Variants of a minibinder against a Bacillota tetratricopeptide repeat protein

The starting design was a helical minibinder of 69 residues, modelled with its second and third helices lying against a mostly helical face of the target, a tetratricopeptide repeat-containing protein from Bacillota.

Target: MFFFKKKNQPTETVASITKTEVVGPDLRIRVEQLKNELEVANGDLRLQILNELGSKSFVLQETDAAIQYYEMSIQENRTLGKAYTDLLKLYNIKRKEAVNSKNDEQLQQYLSKIDDLMKLSKDVIRGLD

Starting binder: GKEEAEKLAKKFAELAKYYMKKGKESLSYVLAAASLVLGMAAETEDLERRKELVDTAEEIVRHFRRRAQ

Backbone model:
Amino acid sequence: MFFFKKKNQPTETVASITKTEVVGPDLRIRVEQLKNELEVANGDLRLQILNELGSKSFVLQETDAAIQYYEMSIQENRTLGKAYTDLLKLYNIKRKEAVNSKNDEQLQQYLSKIDDLMKLSKDVIRGLD
Amino acid sequence: GKEEAEKLAKKFAELAKYYMKKGKESLSYVLAAASLVLGMAAETEDLERRKELVDTAEEIVRHFRRRAQ
């Protein structure tokens, strides 16, 4: 039973606050649709779907899923754009979480991942020179 | 130092916003990434590591700004 929305549900204006953009059942349905589309996608379409899955997972606060999709995107297209920037942001979130919880294994893991992104940026820059 | 990295991170974040408004999304994302790197440098105690992060962020921005001109 999902009746946290009862007879005193917020007005449509509050529920339609676009700032909560698609957080809820519609967003999760869209994510599942994108997962199905990903199974058969290739080329530029696949990269777009991976980046959308990353972004929407981030909105859902599903940090591990967002990281996985953006990592797949970067592995298939090594560029410095939205996917790279969002992935770096996500790694930094995980690093800070590890510091706050004193989780040394996670801290070492995400420091290494950040270093990998630093190497990627240098590789891309040298390839573009 | 840490204060210099923080100031530069703020500068690049402001530039990222500027270029996003100008429709230069790729440059904007690169500037935002460099700003994040500088924020990490400001939190780093190891002087050699901090300098490395600052140099990396500046190299990224210099390279992509050159292409955008």

The binder's helix 2 ran from Tyr29, beside the target's Gly81 and Lys82, past the target's hydrophobic Leu88, Ile114 and Met118, to Glu43, opposite the target's Arg95 and Lys96. Helix 3 ran back along the target from Asp115 to Asp129. Nothing was measured in a lab: the structures and the effect of every mutation were computed predictions. Each round was compared with the parent sequence, the best design up to that point.

1. The first round combined L36F and E52D. Leu36, in helix 2, had rested on the target's Leu88 and Lys89, while Glu52, in helix 3, had no lasting contact. The variant was predicted to bind much more weakly and was dropped. Phe36 also reached the target's Asn92 and Asp52 formed a salt bridge with its Lys122, but the binder's Met40 came off Leu88. The ring may have crowded its neighbour, though neither mutation was tested alone.

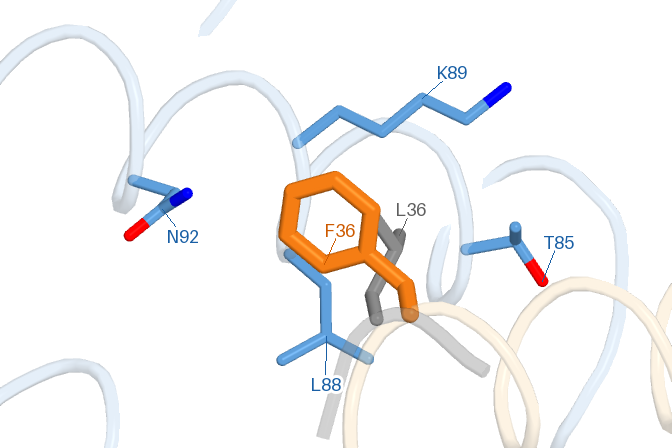
L36F, with the old side chain in gray, the new one in orange and the target's Thr85, Leu88, Lys89 and Asn92 in blue. In every panel, a dashed line is a polar contact in that particular model; the description keeps to bonds found in a majority of the models.

2. F64V shrank a helix 3 residue that had leaned on Leu80, in a target loop. This design was predicted to bind more tightly and became the parent sequence. Val64 made no persistent contact and the binder shifted, so removing the ring may have let it settle differently.

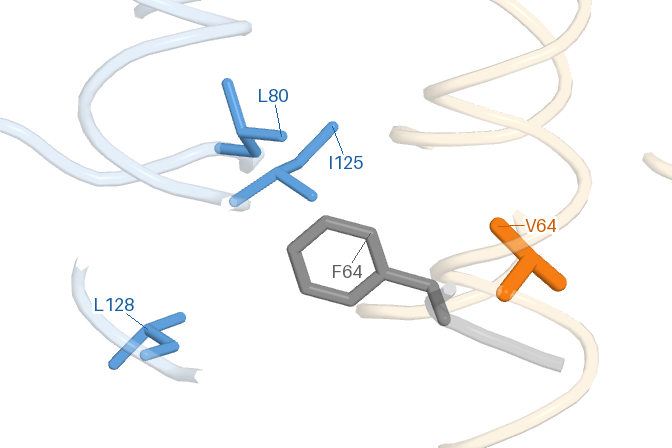
F64V beside the target's Leu80, Ile125 and Leu128.

3. M40L and H63E came together. Met40, in helix 2, had contacted the target's Leu88, Asn92 and Ile114, and His63, in helix 3, its Ile125. Predicted binding was about the same, and the parent sequence stayed. Leu40 touched the target's Arg95 and Ile114, and Glu63 remained on Ile125. Leucine plausibly stood in for methionine as a similarly sized hydrophobic residue, although opposing effects could have cancelled.

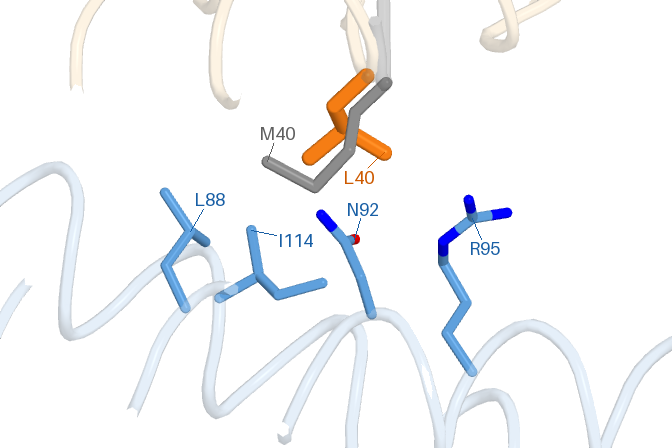
M40L among the target's Leu88, Asn92, Arg95 and Ile114.

4. R49T replaced the helix 3 arginine that had formed a salt bridge with the target's Asp115. The mutant was predicted to bind far more weakly and was not kept. Thr49 only grazed the target's Leu111, the binder shifted, and its Leu53 left the target's Met118. The long, positive side chain had probably anchored this end of the helix.

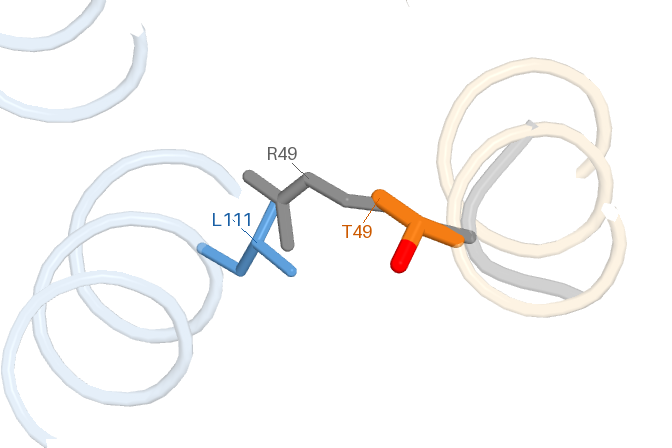
R49T near the target's Leu111, with the old binder laid onto the new pose.

5. R66Y changed a residue late in helix 3 that had just brushed the target's Ile125. The design was predicted to bind more weakly, so the arginine stayed. Tyr66 found no stable partner, and the contacts did not explain the loss.

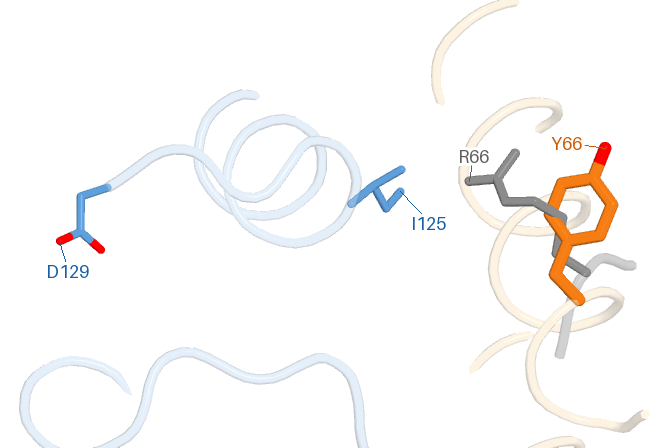
R66Y with the target's Ile125 and Asp129.

6. H63L put leucine where the binder's histidine had lain against the target's Ile125. It was predicted to bind much more weakly and was set aside. Leu63 touched both Ile125 and Leu128 of the target, while the binder's Glu59 moved from Ile125 to the target's Lys122. The added hydrophobic contact perhaps could not replace a polar group at this edge of the site.

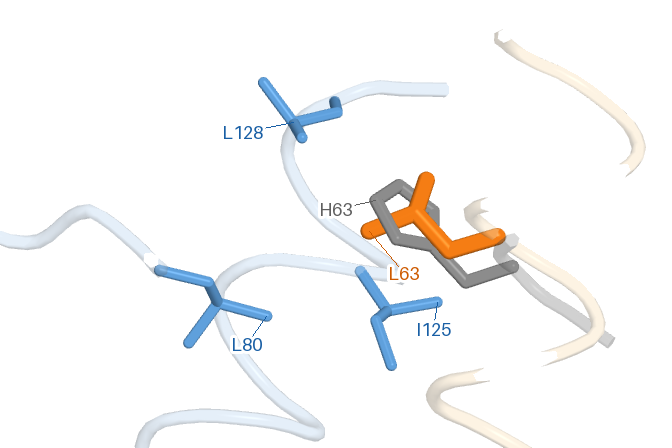
H63L beside the target's Leu80, Ile125 and Leu128.

7. M40W enlarged the helix 2 residue that had sat among the target's Leu88, Asn92 and Ile114. Predicted to bind far more weakly, the variant was discarded. Trp40 kept those partners and added the target's Met118, but the binder's Glu43 and Ile60 lost the target's Lys96 and Ser121, respectively. The rigid indole probably wedged the surfaces apart.

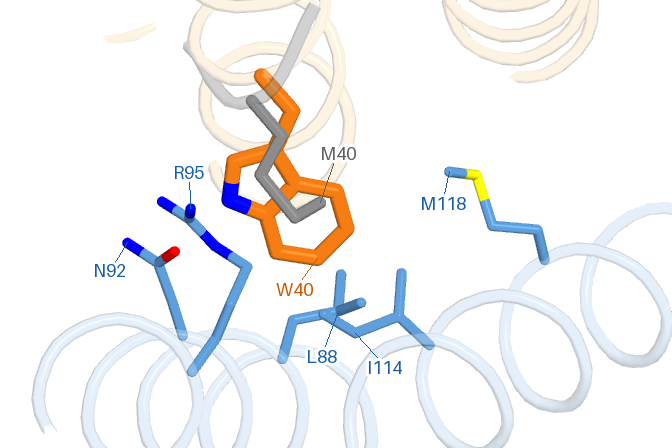
M40W among the target's Leu88, Asn92, Arg95, Ile114 and Met118.

8. E43V removed the helix 2 carboxylate that had paired with the target's Arg95 and Lys96. The result was predicted to bind much more weakly, and the glutamate was retained. Val43 had no lasting contact, so the two lost salt bridges were the likely cause.

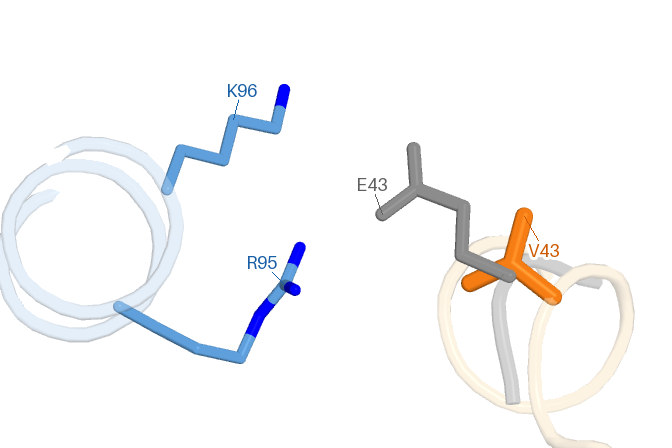
E43V opposite the target's Arg95 and Lys96.

9. A33Q lengthened a helix 2 residue that had nestled against the target's Tyr84 and Thr85. This variant was predicted to bind far more weakly and went no further. Gln33 made hydrogen bonds to the target's Thr85 and Leu80 backbone, but the binder's Val30 lost Leu80 and its Ile60 lost the target's Ser121. Fitting in a glutamine apparently cost more in close packing than the hydrogen bonds returned.

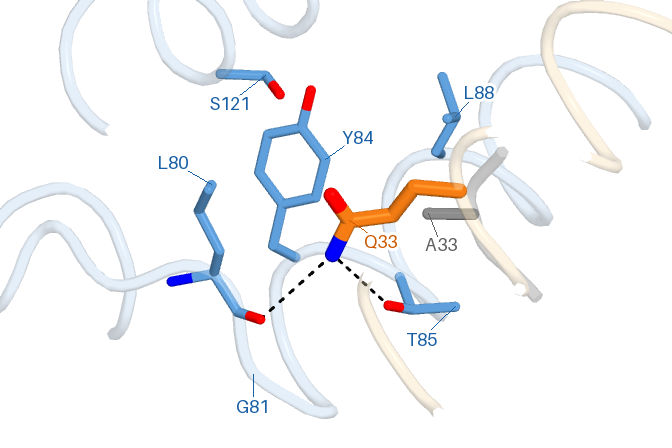
A33Q with the target's Leu80, Gly81, Tyr84, Thr85, Leu88 and Ser121.

10. M40R was paired with R49H. Met40 had lain against the target's Leu88, Asn92 and Ile114, and Arg49 had bridged to its Asp115. The double mutant was predicted to bind much more weakly and was dropped. It could not be placed reliably on the target, so there were no new contacts to read. Charging a hydrophobic position and removing a salt bridge could each have contributed.

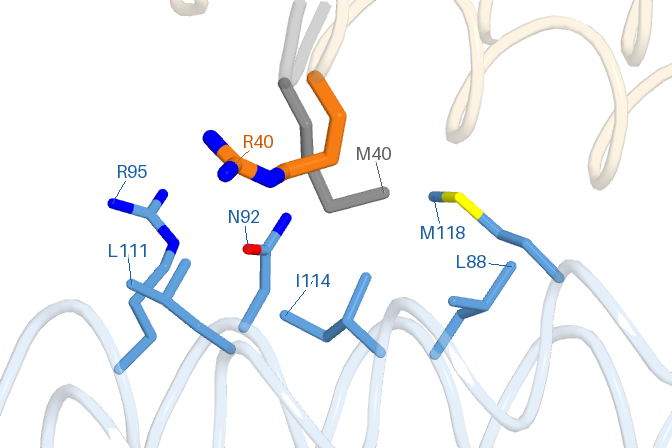
M40R with the target's Leu88, Asn92, Arg95, Leu111, Ile114 and Met118.

11. Y29F took the hydroxyl from the binder's Tyr29, which had rested on the target's Gly81 and Lys82 and made a backbone hydrogen bond to its Thr85. The design was predicted to bind far more weakly, so tyrosine stayed. Phe29 kept all those contacts, but the binder shifted and its Ile60 lost the target's Ser121. The hydroxyl seemed to matter, though the contacts did not show why.

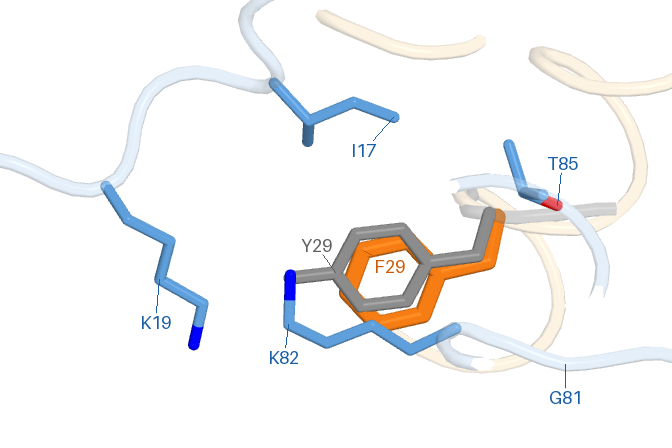
Y29F with the target's Ile17, Lys19, Gly81, Lys82 and Thr85, the old binder laid onto the new pose.

12. H63N put a small amide in place of the helix 3 histidine that had touched the target's Ile125. It was predicted to bind much more weakly and was not kept. Asn63 still reached Ile125, but the binder's Leu53 lost the target's Met118. Polarity alone was apparently not enough here.

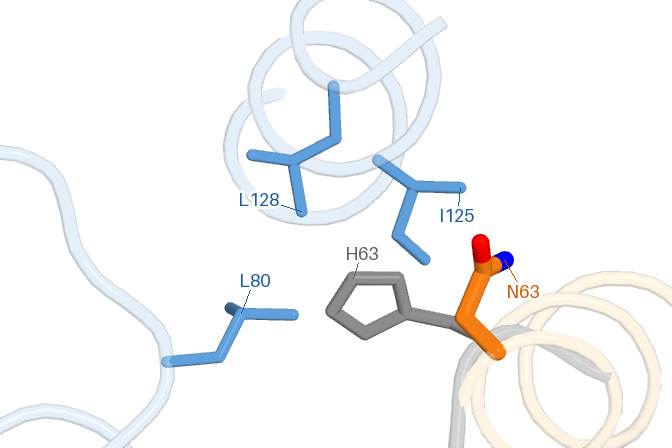
H63N beside the target's Leu80, Ile125 and Leu128.

13. V37F enlarged a residue in the middle of helix 2 that had touched only the target's Met118. The mutant was predicted to bind more tightly and became the parent sequence. Phe37 spanned the target's Tyr84, Leu88 and Met118, probably filling hydrophobic space that valine had left open. That seemed to outweigh the binder's Thr56 leaving the target's Lys122, and its Glu52 approaching the target's similarly charged Asp115.

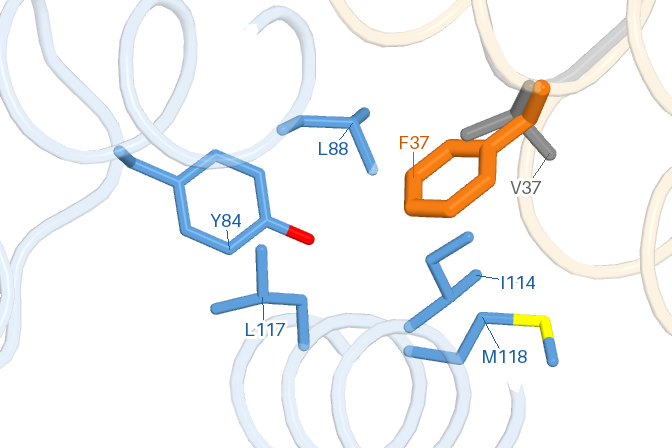
V37F among the target's Tyr84, Leu88, Ile114, Leu117 and Met118.

14. L47P changed a residue at the start of helix 3 with no regular target contact. Predicted binding was essentially unchanged, and leucine was retained. Pro47 also stayed clear of the target, and was probably tolerated because a helix's first turn accommodates proline well.

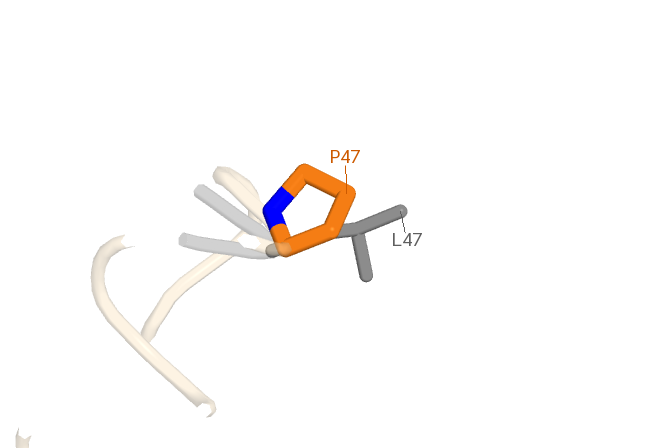
L47P, with no target residue close enough to be drawn.

15. M40R, now alone, replaced the binder's methionine against the target's Leu88, Asn92 and Ile114. The variant was predicted to bind far more weakly and was discarded. Arg40 left all those partners and lay against the target's Arg95, while the binder's Glu43 lost its bridge to the target's Lys96. Lost hydrophobic packing and repulsion between the arginines were the likely reasons.

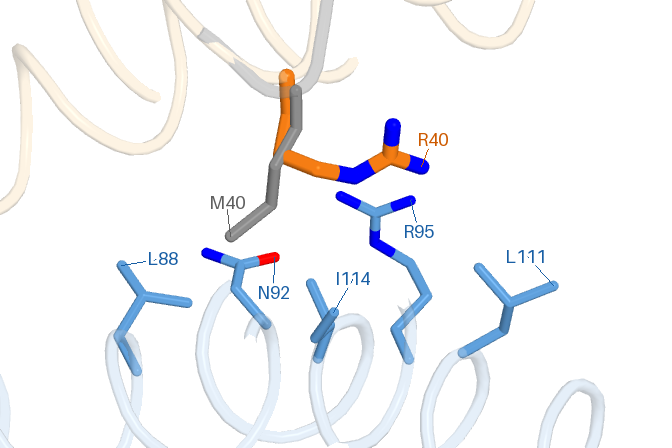
M40R near the target's Leu88, Asn92, Arg95, Leu111 and Ile114.

16. F12Y and V30L were made together. Phe12, in helix 1, had no consistent target contact, and Val30, in helix 2, had touched the target's Leu80. The design was predicted to bind more tightly, and both mutations entered the parent sequence. Tyr12 stayed off the target, Leu30 remained on Leu80, and the binder's Phe37 lost the target's Tyr84. The longer leucine may have fitted the loop better, but the credit could not be assigned to either mutation.

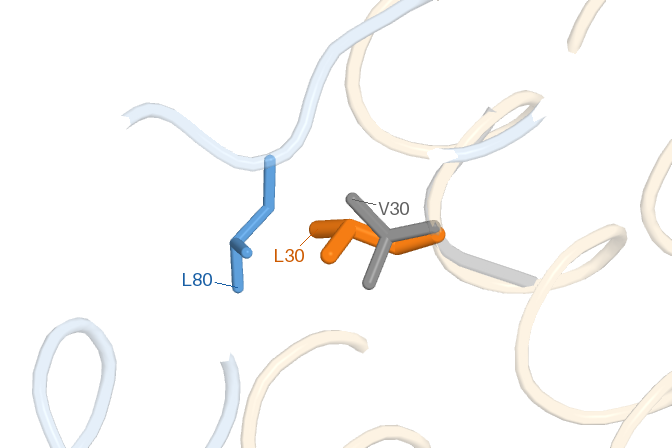
V30L beside the target's Leu80, with the old binder laid onto the new pose.

17. Y29W put a larger ring where the binder's tyrosine had met the target's Gly81, Lys82 and Thr85. Predicted to bind much more weakly, it was set aside. Trp29 held no stable contact and the binder took up a different pose, suggesting that the indole did not fit where tyrosine had.

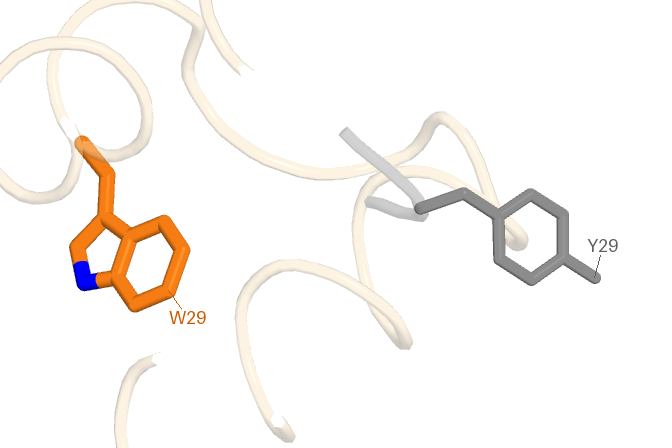
Y29W, with the old binder laid onto the new pose and no target residue close enough to be drawn.

18. H63E was combined with V64F in helix 3, where His63 had touched the target's Ile125 and Val64 had no lasting partner. The variant was predicted to bind about as tightly as the parent sequence, which was kept. Glu63 stayed on Ile125, the binder's Ile60 came off it, and Phe64 made no persistent contact. Glutamate may have offset a cost of restoring phenylalanine, or both mutations may have been neutral in this background.

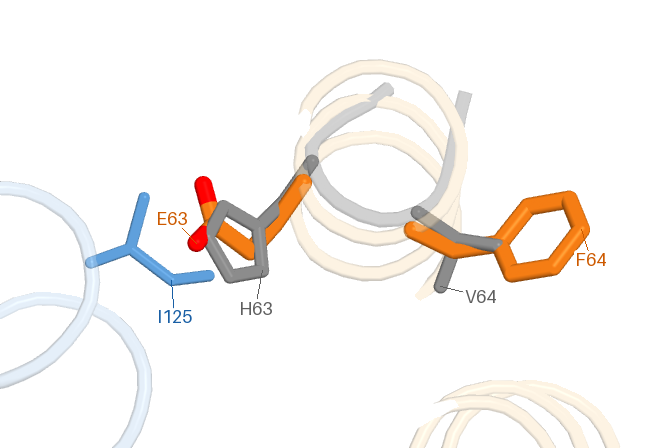
H63E and V64F beside the target's Ile125.

The best design was the one from round 16, carrying F12Y, V30L, V37F and F64V. It was predicted to bind far more tightly than the start, with a confidently modelled interface.

Final binder: GKEEAEKLAKKYAELAKYYMKKGKESLSYLLAAASLFLGMAAETEDLERRKELVDTAEEIVRHVRRRAQ

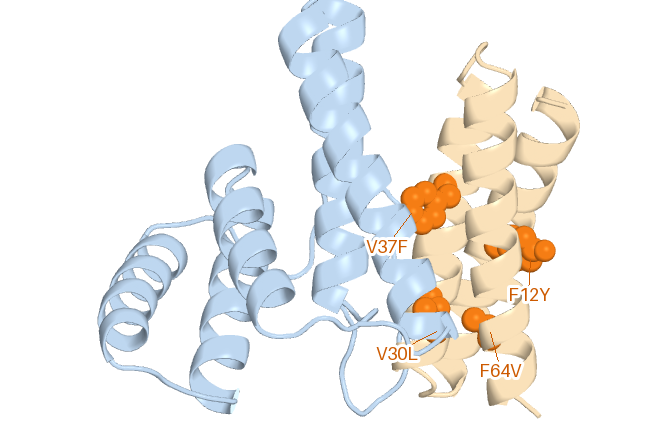
The whole final complex, with the target in pale blue, the binder in pale orange and the side chains that differ from the start as orange spheres.

The predictions favored a hydrophobic centre of carefully matched sizes on the binder's helix 2: a small Ala33 against the target's Tyr84, an aromatic Phe37 over its Leu88 and Met118, and medium aliphatic side chains at 36 and 40. On helix 3, Leu53, Thr56 and Ile60 extended the packing over the target's Met118, Ser121 and Ile125. Complementary charges held one end, with the binder's Glu43 facing the target's Arg95 and Lys96, and its Arg49 facing the target's Asp115.

At the other end, the predictions favored tyrosine specifically at binder position 29 and, less firmly, a small residue at 64. Leu30, on the target's Leu80, was supported only together with Tyr12. Histidine suited position 63, where glutamate was tolerated in double mutants but leucine and asparagine were not. The changes to avoid were extra bulk at binder positions 29, 33 and 40, positive charge at 40, tyrosine in place of Arg66, and removal of either charged anchor. A new local contact often failed to improve predicted binding when contacts elsewhere were lost with it.